Researcher: The binder covers a mostly aromatic stretch of beta strands, with the adjoining loops, on a lipocalin family protein from Epilithonimonas sp. The binder is a nanobody, and both chains are numbered sequentially.

Target: MKKVLFFLFIVLVSVQCRKDDDKPATVTEPNLQGRWYVVSHSVIDDRTGTPELAETQYTDCEKKTYIEYLDTGKSVSVRYRETFSECILDSEGSSNYTWDKTANTIKHNYTNNSVFEYNIVKLTDKELVTKFYFLSDSGGVFHTVYELKTYKRN

Starting nanobody: QVQLQESGGGLVQAGDSLRLSCAASGRTFSINIMGWFRQAPGKEREFVAGIRLWSGSPHYADFVKGRFTISRDNVKNTVYLQMNSLKPEDTAVYYCAAQNRVPLPDGGRKNLYWGQGTQVTVSS

The two are predicted to dock like this:
């Protein structure tokens, strides 16, 4: 028997130190990246936790409206609206976004230097829920409200 | 963006007065609402007073009961809160808030900005 064959087994043992194809832990975390279609929209009085406006009912056309978070750090938003029984692209925009996984926030940075920050209430493989605070003056008293917006992906 | 800087807080006795200031800087051209909220330790942030900048129309929380007055200086992009007849229950961090409406290619949005806060302490 030749000692050369035993040498090849030693080389195979050293291959286990290459970790390029070694997959890390079994935990799957939902990823923000992808295309998210609108499902519902409500405005909630932050003082009471009750709706200030009735939840928005979207038409089938409006449900084609989406925001997409790209792995490039850009977001794309596209709004559809029904006009004269036609479903048309109503508007589109883009931003640079930052996802802070520790704070559970998404920042949208626009070229006009506007910045909008959304709280992530829920993120699963199929559902995204965001929260965004603003002031309402409904009833003549300024008060904090939040938009609660629900998205899905297929 | 909009930055808000509060000033004028401090330690005072019950019955004293204080005047808070909030100066807005940055992209101020579309700010239409400015106001004051407060937060005491262990309590939720609550509305105190607000003003529509273009009309000067003021709005007050019920607990104010004529003791506080909000006013504006649109040239300086500054709002003031005159606080009279201060009570120990007025002790809080007072936050300035401003809201603008920003035109965007995919539709306009409101954006709400907060100051860092100024402490008001009213001893009995």
């Amino acid at each position: 028997m030749k000692k050369v064959l035993f040498f090849l087994f030693i080389v195979l043992v050293s291959v286990q130190c290459r970790k390029d194809d070694d997959k890390p832990a079994t935990v799957t975390e939902p990823n923000l990246q992808g295309r998210w279609y609108v499902v519902s929209h409500s405005v909630i009085d932050d003082r009471t936790g009750t709706p200030e406006l009735a939840e928005t009912q979207y038409t089938d056309c409006e449900k084609k409206t989406y925001i997409e978070y790209l792995d490039t750090g850009k977001s794309v938003s596209v709004r559809y609206r029904e006009t004269f029984s036609e479903c048309i692209l109503d508007s589109e925009g883009s931003s640079n976004y930052t996802w802070d996984k520790t704070a559970n926030t998404i920042k949208h940075n626009y070229t006009n230097n506007s910045v909008f920050e959304y709280n992530i209430v829920k993120l699963t493989d199929k559902e995204l829920v965001t929260k965004f605070y603003f002031l309402s003056d409904s009833g003549g008293v300024f008060h904090t409200v939040y938009e609660l917006k629900t998205y899905k992906r297929n | 963006q909009v930055q808000l800087q509060e000033s004028g807080g401090g330690l005072v006795q019950a019955g004293d007065s204080l005047r808070l200031s909030c100066a807005a800087s940055g992209r101020t051209f579309s700010i239409n609402i400015m106001g004051w909220f407060r937060q005491a330790p262990g309590k939720e942030r609550e509305f105190v007073a607000g003003i529509r900048l273009w009309s000067g129309s003021p709005h007050y929380a019920d607990f104010v009961k004529g003791r506080f007055t909000i006013s504006r200086d649109n040239v300086k992009n500054t709002v003031y809160l005159q606080m009279n007849s201060l009570k120990p229950e007025d002790t809080a961090v007072y936050y300035c808030a401003a809201q603008n409406r920003v035109p965007l290619p995919d539709g306009g949005r409101k954006n709400l900005y907060w100051g860092q806060g100024t402490q008001v302490t009213v001893s009995s």

Modeller: Every structure and outcome here comes from computational prediction, with nothing measured in a lab.

Researcher: The first round makes p.His59Asn and p.Val102Asn in the binder. His59, in CDR2, hydrogen-bonds to the target's Gly140 backbone and lies against Gly140 and Phe142. Val102, in CDR3, rests on the target's Phe116. Do these changes strengthen or weaken the complex?

Modeller: They greatly weaken the predicted complex, leaving no reliable pose. Asparagine may offer too little nonpolar surface to either phenylalanine. The start remains the working design.

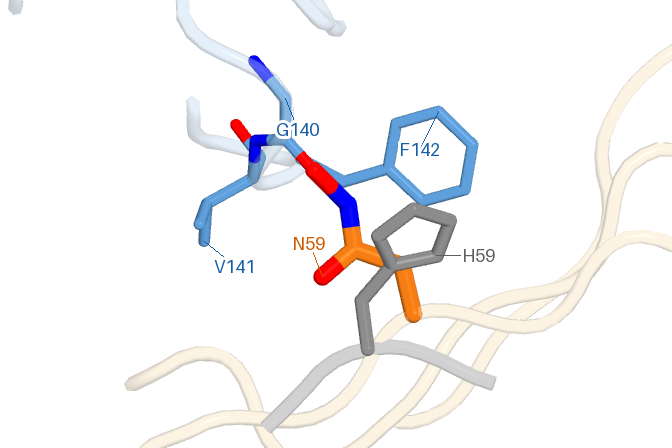
The p.His59Asn site with target Gly140, Val141 and Phe142, showing the old side chain in gray, the new in orange and the target in blue. Throughout, dashed lines are the polar contacts of just the one model drawn; the text follows the consensus of the predictions, so the two can differ.

Researcher: Next are p.Leu104Gln and p.Asp106Tyr, in CDR3. Leu104 contacts the target's Tyr110 and Phe116, while Asp106 hydrogen-bonds to its Ser77 and meets Glu92 and Gly93. Tighter or looser?

Modeller: Much looser in the prediction, with no dependable placement. Glutamine may be too polar for that aromatic pair, or tyrosine too long for its site.

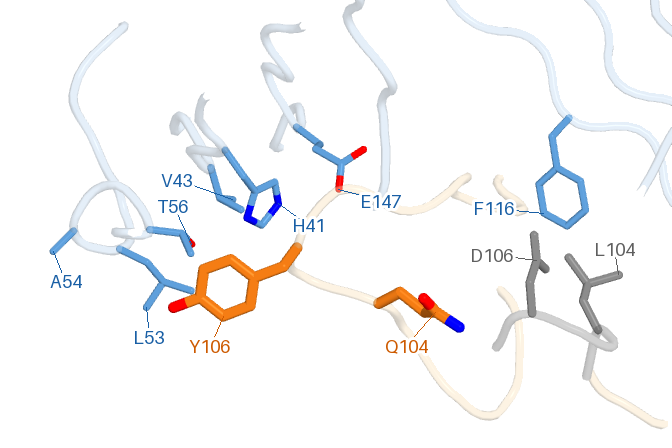
Changes p.Leu104Gln and p.Asp106Tyr, overlaid on the earlier pose, with target residues including Phe116 and Glu147.

Researcher: Take p.Ile51Val, p.Asn111Tyr and p.Leu112Tyr. Ile51, in CDR2, grazes the target's Phe142. In CDR3, Asn111 hydrogen-bonds to the target's Val115 backbone and touches Phe116, and Leu112 sits against its Phe134 and Leu135. Is binding enhanced?

Modeller: No, predicted binding falls sharply, and the pose is uncertain. Neighbouring tyrosines could crowd the interface.

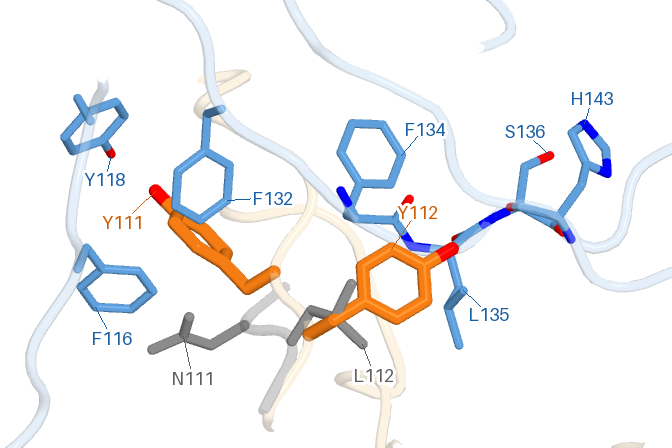
Changes p.Asn111Tyr and p.Leu112Tyr, overlaid on the earlier pose, near target Phe116, Phe132, Phe134 and Leu135.

Researcher: With p.Val102Ala and p.Leu112Phe, the residue on the target's Phe116 shrinks and the one on Phe134 and Leu135 grows. Does that raise, lower or preserve binding?

Modeller: It lowers modelled binding severely, with no convincing pose. Both stay hydrophobic, which suggests that shape matters too.

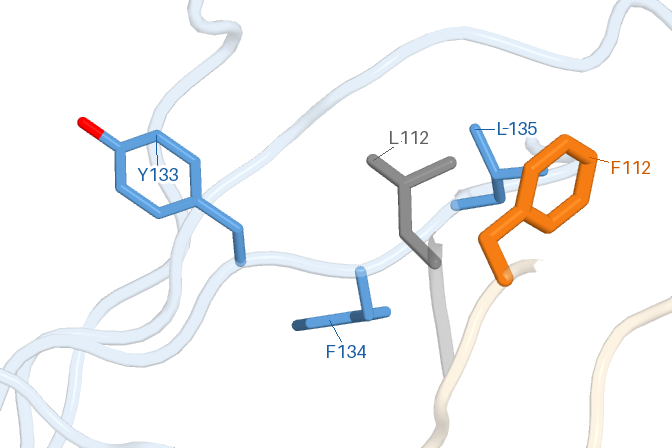
The p.Leu112Phe site with target Tyr133, Phe134 and Leu135.

Researcher: Do p.Leu104Phe and p.Leu112Gln give the target a stronger partner? They replace the leucines on its Tyr110 and Phe116, and on its Phe134 and Leu135.

Modeller: No, a far weaker one is predicted, and it has no settled position. The ring may fit poorly, or glutamine may bury a polar group with nothing to bond to.

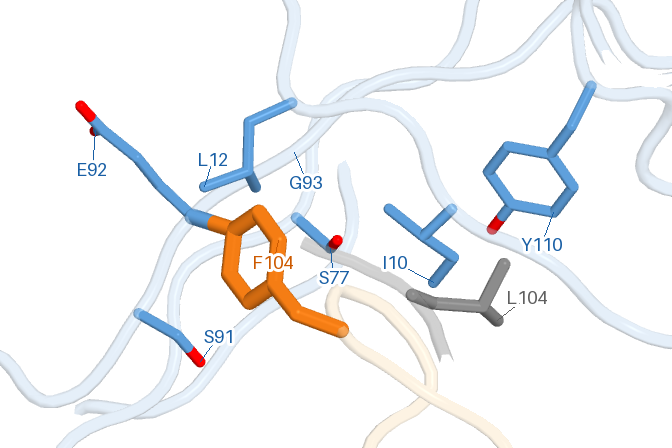
The p.Leu104Phe site with target residues including Glu92, Gly93 and Tyr110.

Researcher: Consider p.Pro103Ser and p.Leu112Trp. Pro103, in CDR3, hydrogen-bonds through its backbone to the target's Asn112, and the binder's Leu112 meets Phe134 and Leu135. What happens to binding?

Modeller: Computed binding drops steeply, without a trustworthy pose. Losing proline could loosen the loop, and tryptophan may be too bulky.

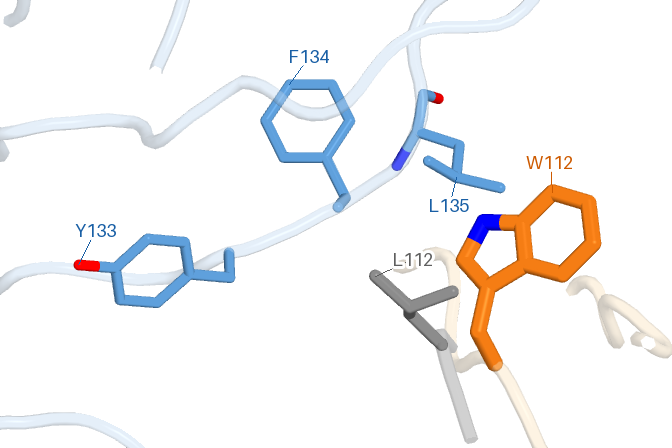
The p.Leu112Trp site with target Tyr133, Phe134 and Leu135.

Researcher: Now p.Ile51Phe and p.Val102Tyr, where isoleucine brushes the target's Phe142 and valine rests on Phe116. Is the complex stronger or weaker?

Modeller: Weaker, by prediction. Phe51 still only brushes Phe142, and Tyr102 keeps Phe116. The binder's Pro105 takes over the Gly93 contact from Asp106, and Pro103 loses its bond to the target's Asn112. The extra bulk may shift CDR3. The working design is still the start.

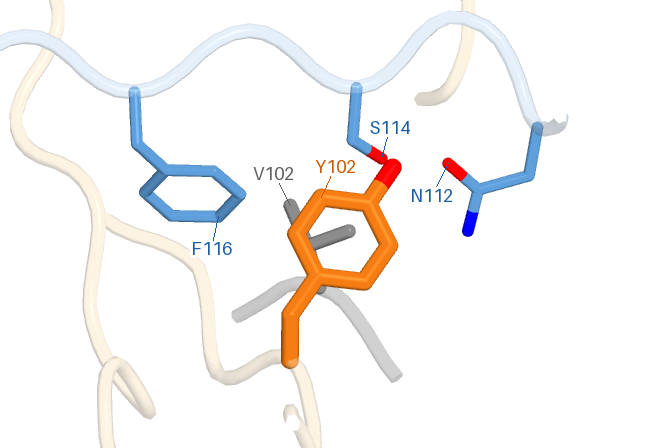
The p.Val102Tyr site with target Asn112, Ser114 and Phe116.

Researcher: Then come p.Asp106His and p.Asn111Leu. The aspartate bonds to the target's Ser77 beside Glu92 and Gly93, and the asparagine bonds to its Val115 backbone beside Phe116. Is this variant tighter or looser?

Modeller: Tighter in the model, and it becomes the working design. His106 hydrogen-bonds to Ser77 and Ser91, forms a backbone bond with Arg79, and lies along those residues, Val78 and Glu92. Leu111 gives up the Val115 bond but contacts both Phe116 and Phe132. The binder's Arg109 gains a salt bridge to Glu147, and Pro105 meets Gly93. Removing a negative charge beside Glu92 may help, as may placing leucine against aromatic rings, but their shares cannot be separated.

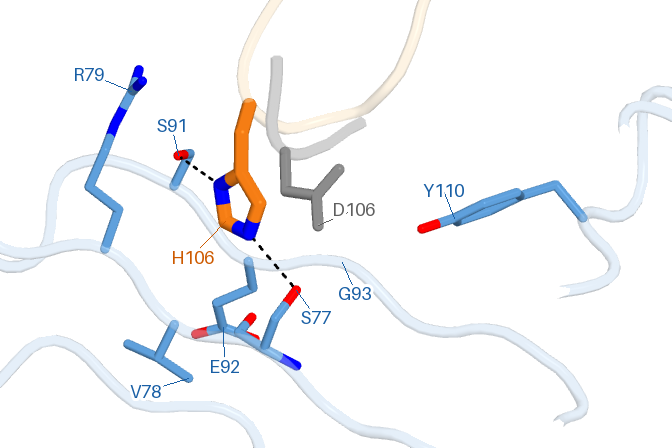
The p.Asp106His site with target residues including Ser77, Arg79, Ser91 and Glu92.

Researcher: On that design, do p.Lys110Phe and p.Leu112Gln enhance binding? Both old CDR3 residues lean on the target's Phe134, and the leucine also on Leu135.

Modeller: No, they greatly reduce expected binding, and no clear pose emerges. A rigid ring and a polar amide may cover Phe134 less well than the old aliphatic chains.

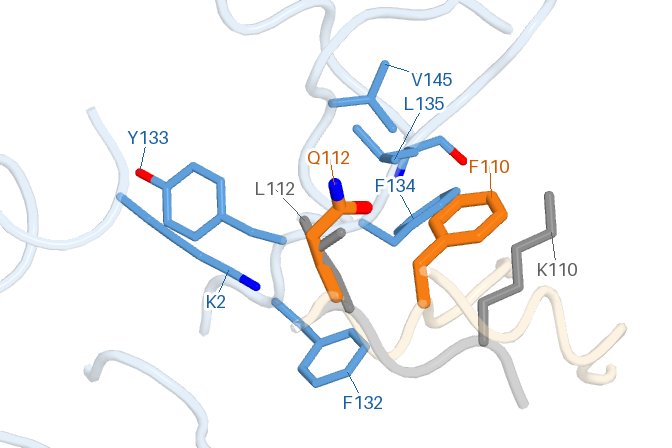
Changes p.Lys110Phe and p.Leu112Gln, overlaid on the earlier pose, near target Phe132, Phe134 and Leu135.

Researcher: Another round combines p.Arg27Gln, p.Leu104Phe and p.Leu112Tyr. Arg27, in CDR1, hydrogen-bonds to the backbone of the target's Asn112. Leu104 meets Tyr110 and Phe116, and Leu112 meets Phe134 and Leu135. Is binding raised, lowered or preserved?

Modeller: Lowered a great deal in the prediction, with the placement unresolved. Glutamine may not reach as far as arginine, and rings may fit badly where the leucines sit.

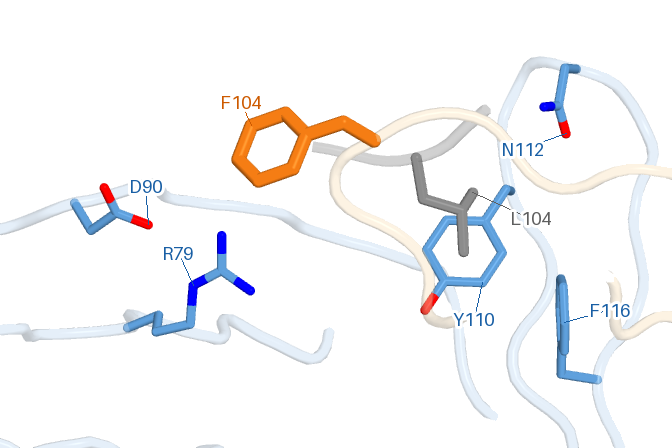
Change p.Leu104Phe, overlaid on the earlier pose, near target Tyr110, Asn112 and Phe116.

Researcher: What about p.Arg27Ile and p.Val102Met? Arg27 bonds to the target's Asn112 backbone, and Val102 now touches Ser114 as well as Phe116. Does the target get a stronger partner?

Modeller: No, a much weaker predicted partner, lacking a credible pose. An isoleucine side chain cannot hydrogen-bond, and flexible methionine may fit less snugly than compact valine.

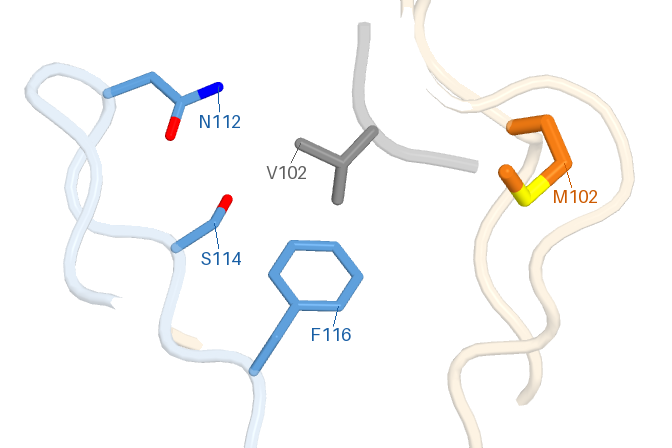
Change p.Val102Met, overlaid on the earlier pose, near target Asn112, Ser114 and Phe116.

Researcher: Consider p.His59Lys, p.Arg109Lys and p.Leu111Tyr. His59 contacts the target's Gly140 backbone and Phe142. Arg109, in CDR3, lies on Phe116, hydrogen-bonds to Tyr118 and pairs with Glu147. Leu111 meets Phe116 and Phe132. Where does binding go?

Modeller: Far down, as computed, and the pose cannot be trusted. Lysine keeps arginine's charge but lacks the flat group that can stack and bond at once. Losing the histidine ring or adding tyrosine's bulk could also be responsible.

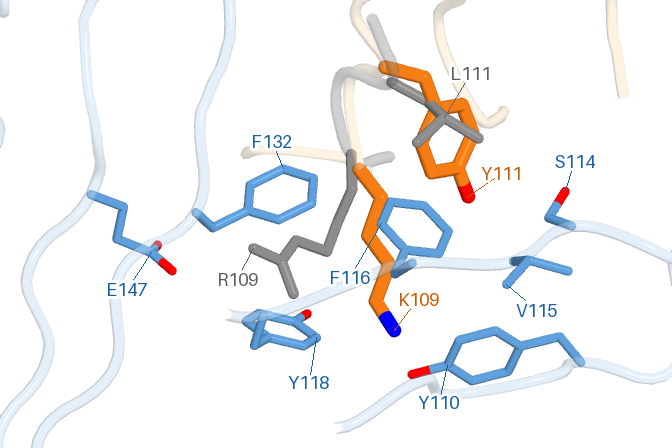
Changes p.Arg109Lys and p.Leu111Tyr, overlaid on the earlier pose, near target Phe116, Tyr118, Phe132 and Glu147.

Researcher: Next are p.Asn32Asp in CDR1 and p.Gly108Ile in CDR3. Neither old residue has a lasting target contact. Do they strengthen or weaken the complex?

Modeller: They strengthen the predicted complex greatly, and both enter the working design. Neither new residue steadily touches the target, although the binder's Trp114 now meets Thr144. The contacts do not explain so large a gain. Replacing glycine might stiffen CDR3.

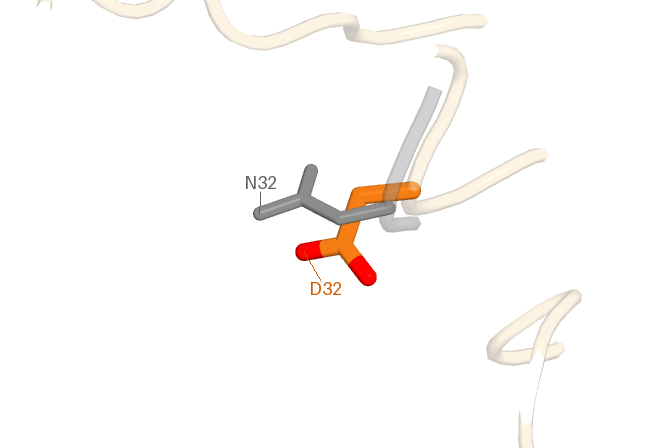
The p.Asn32Asp site, with no target residue close enough to draw.

Researcher: Now p.Leu53Trp in CDR2, with p.Arg101Leu and p.Pro105Ala in CDR3. Only Pro105 has a steady target contact, on Gly93. Tighter or looser?

Modeller: Predicted to be tighter, so these changes are carried forward too. Trp53 and Leu101 make no lasting contact, and Ala105 just skims Ser91, Glu92 and Gly93. Elsewhere, the binder's Gln1 gains a backbone-to-backbone hydrogen bond with the target's Asn113, and its Phe29 settles against Asn112 and Ser114. The effect seems indirect, perhaps a repositioning of the loops.

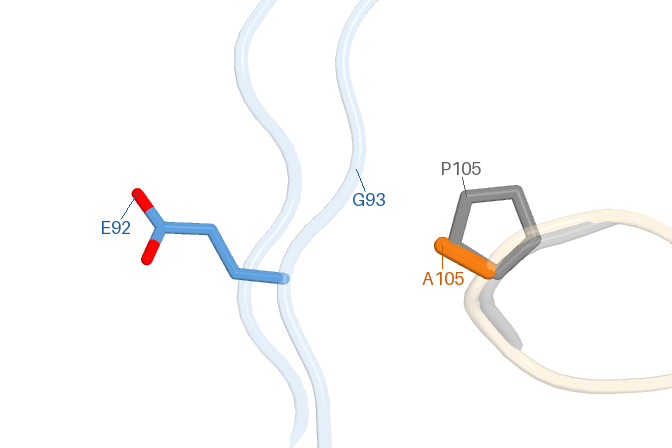
The p.Pro105Ala site with target Glu92 and Gly93.

Researcher: Do p.Phe29Leu and p.Leu112Tyr enhance binding? Phe29, in CDR1, has those contacts with the target's Asn112 and Ser114, and Leu112 still meets Phe134 and Leu135.

Modeller: No, modelled binding is much reduced, with no reliable pose. The smaller leucine may lose Phe29's contacts, and tyrosine may again fit poorly at 112. The working design stands.

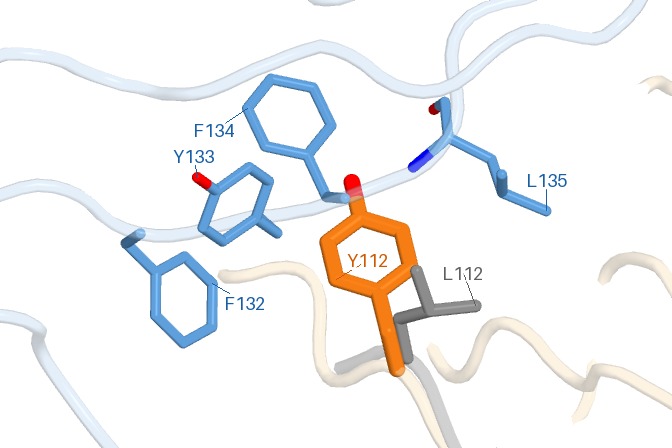
Change p.Leu112Tyr, overlaid on the earlier pose, near target Phe132, Tyr133, Phe134 and Leu135.

Researcher: Which design is best overall?

Modeller: The one carrying p.Asn32Asp, p.Leu53Trp, p.Arg101Leu, p.Pro105Ala, p.Asp106His, p.Gly108Ile and p.Asn111Leu. Its interface is confidently modelled, and its predicted binding far exceeds the start's.

Final nanobody: QVQLQESGGGLVQAGDSLRLSCAASGRTFSIDIMGWFRQAPGKEREFVAGIRWWSGSPHYADFVKGRFTISRDNVKNTVYLQMNSLKPEDTAVYYCAAQNLVPLAHGIRKLLYWGQGTQVTVSS

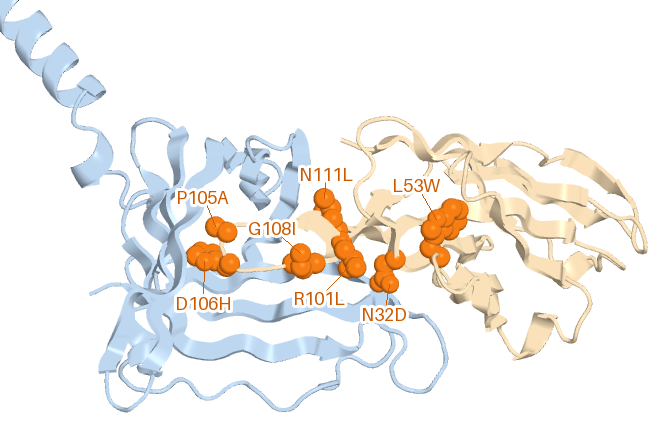
The whole final complex, with the target pale blue, the binder pale orange and side chains that differ from the start as orange spheres.

Researcher: What does this target want from a binder?

Modeller: The predictions favor aliphatic CDR3 side chains on its aromatic strands: Val102, Leu104 and Leu111 around the target's Phe116, and Leu112 against Phe134 and Leu135, with Lys110 alongside. At the polar edges, they favor His106 by Ser77 and Ser91, and Arg109 reaching Tyr118 and Glu147.

The binder's Arg27, Phe29 and Pro103 hold the target's Asn112. Across the site, Ile33, Phe47 and His59 cover Phe142, Arg52 pairs with Asp137, and Phe37 and Gln99 meet Leu135.

The predictions argue against aromatic or polar replacements at binder positions 102, 104 and 112, against shrinking or lengthening Val102, and against tyrosine at 111. Every change comes with others, so these are patterns rather than isolated effects. Positions without steady target contact also deserve attention, since changes there accompany predicted gains.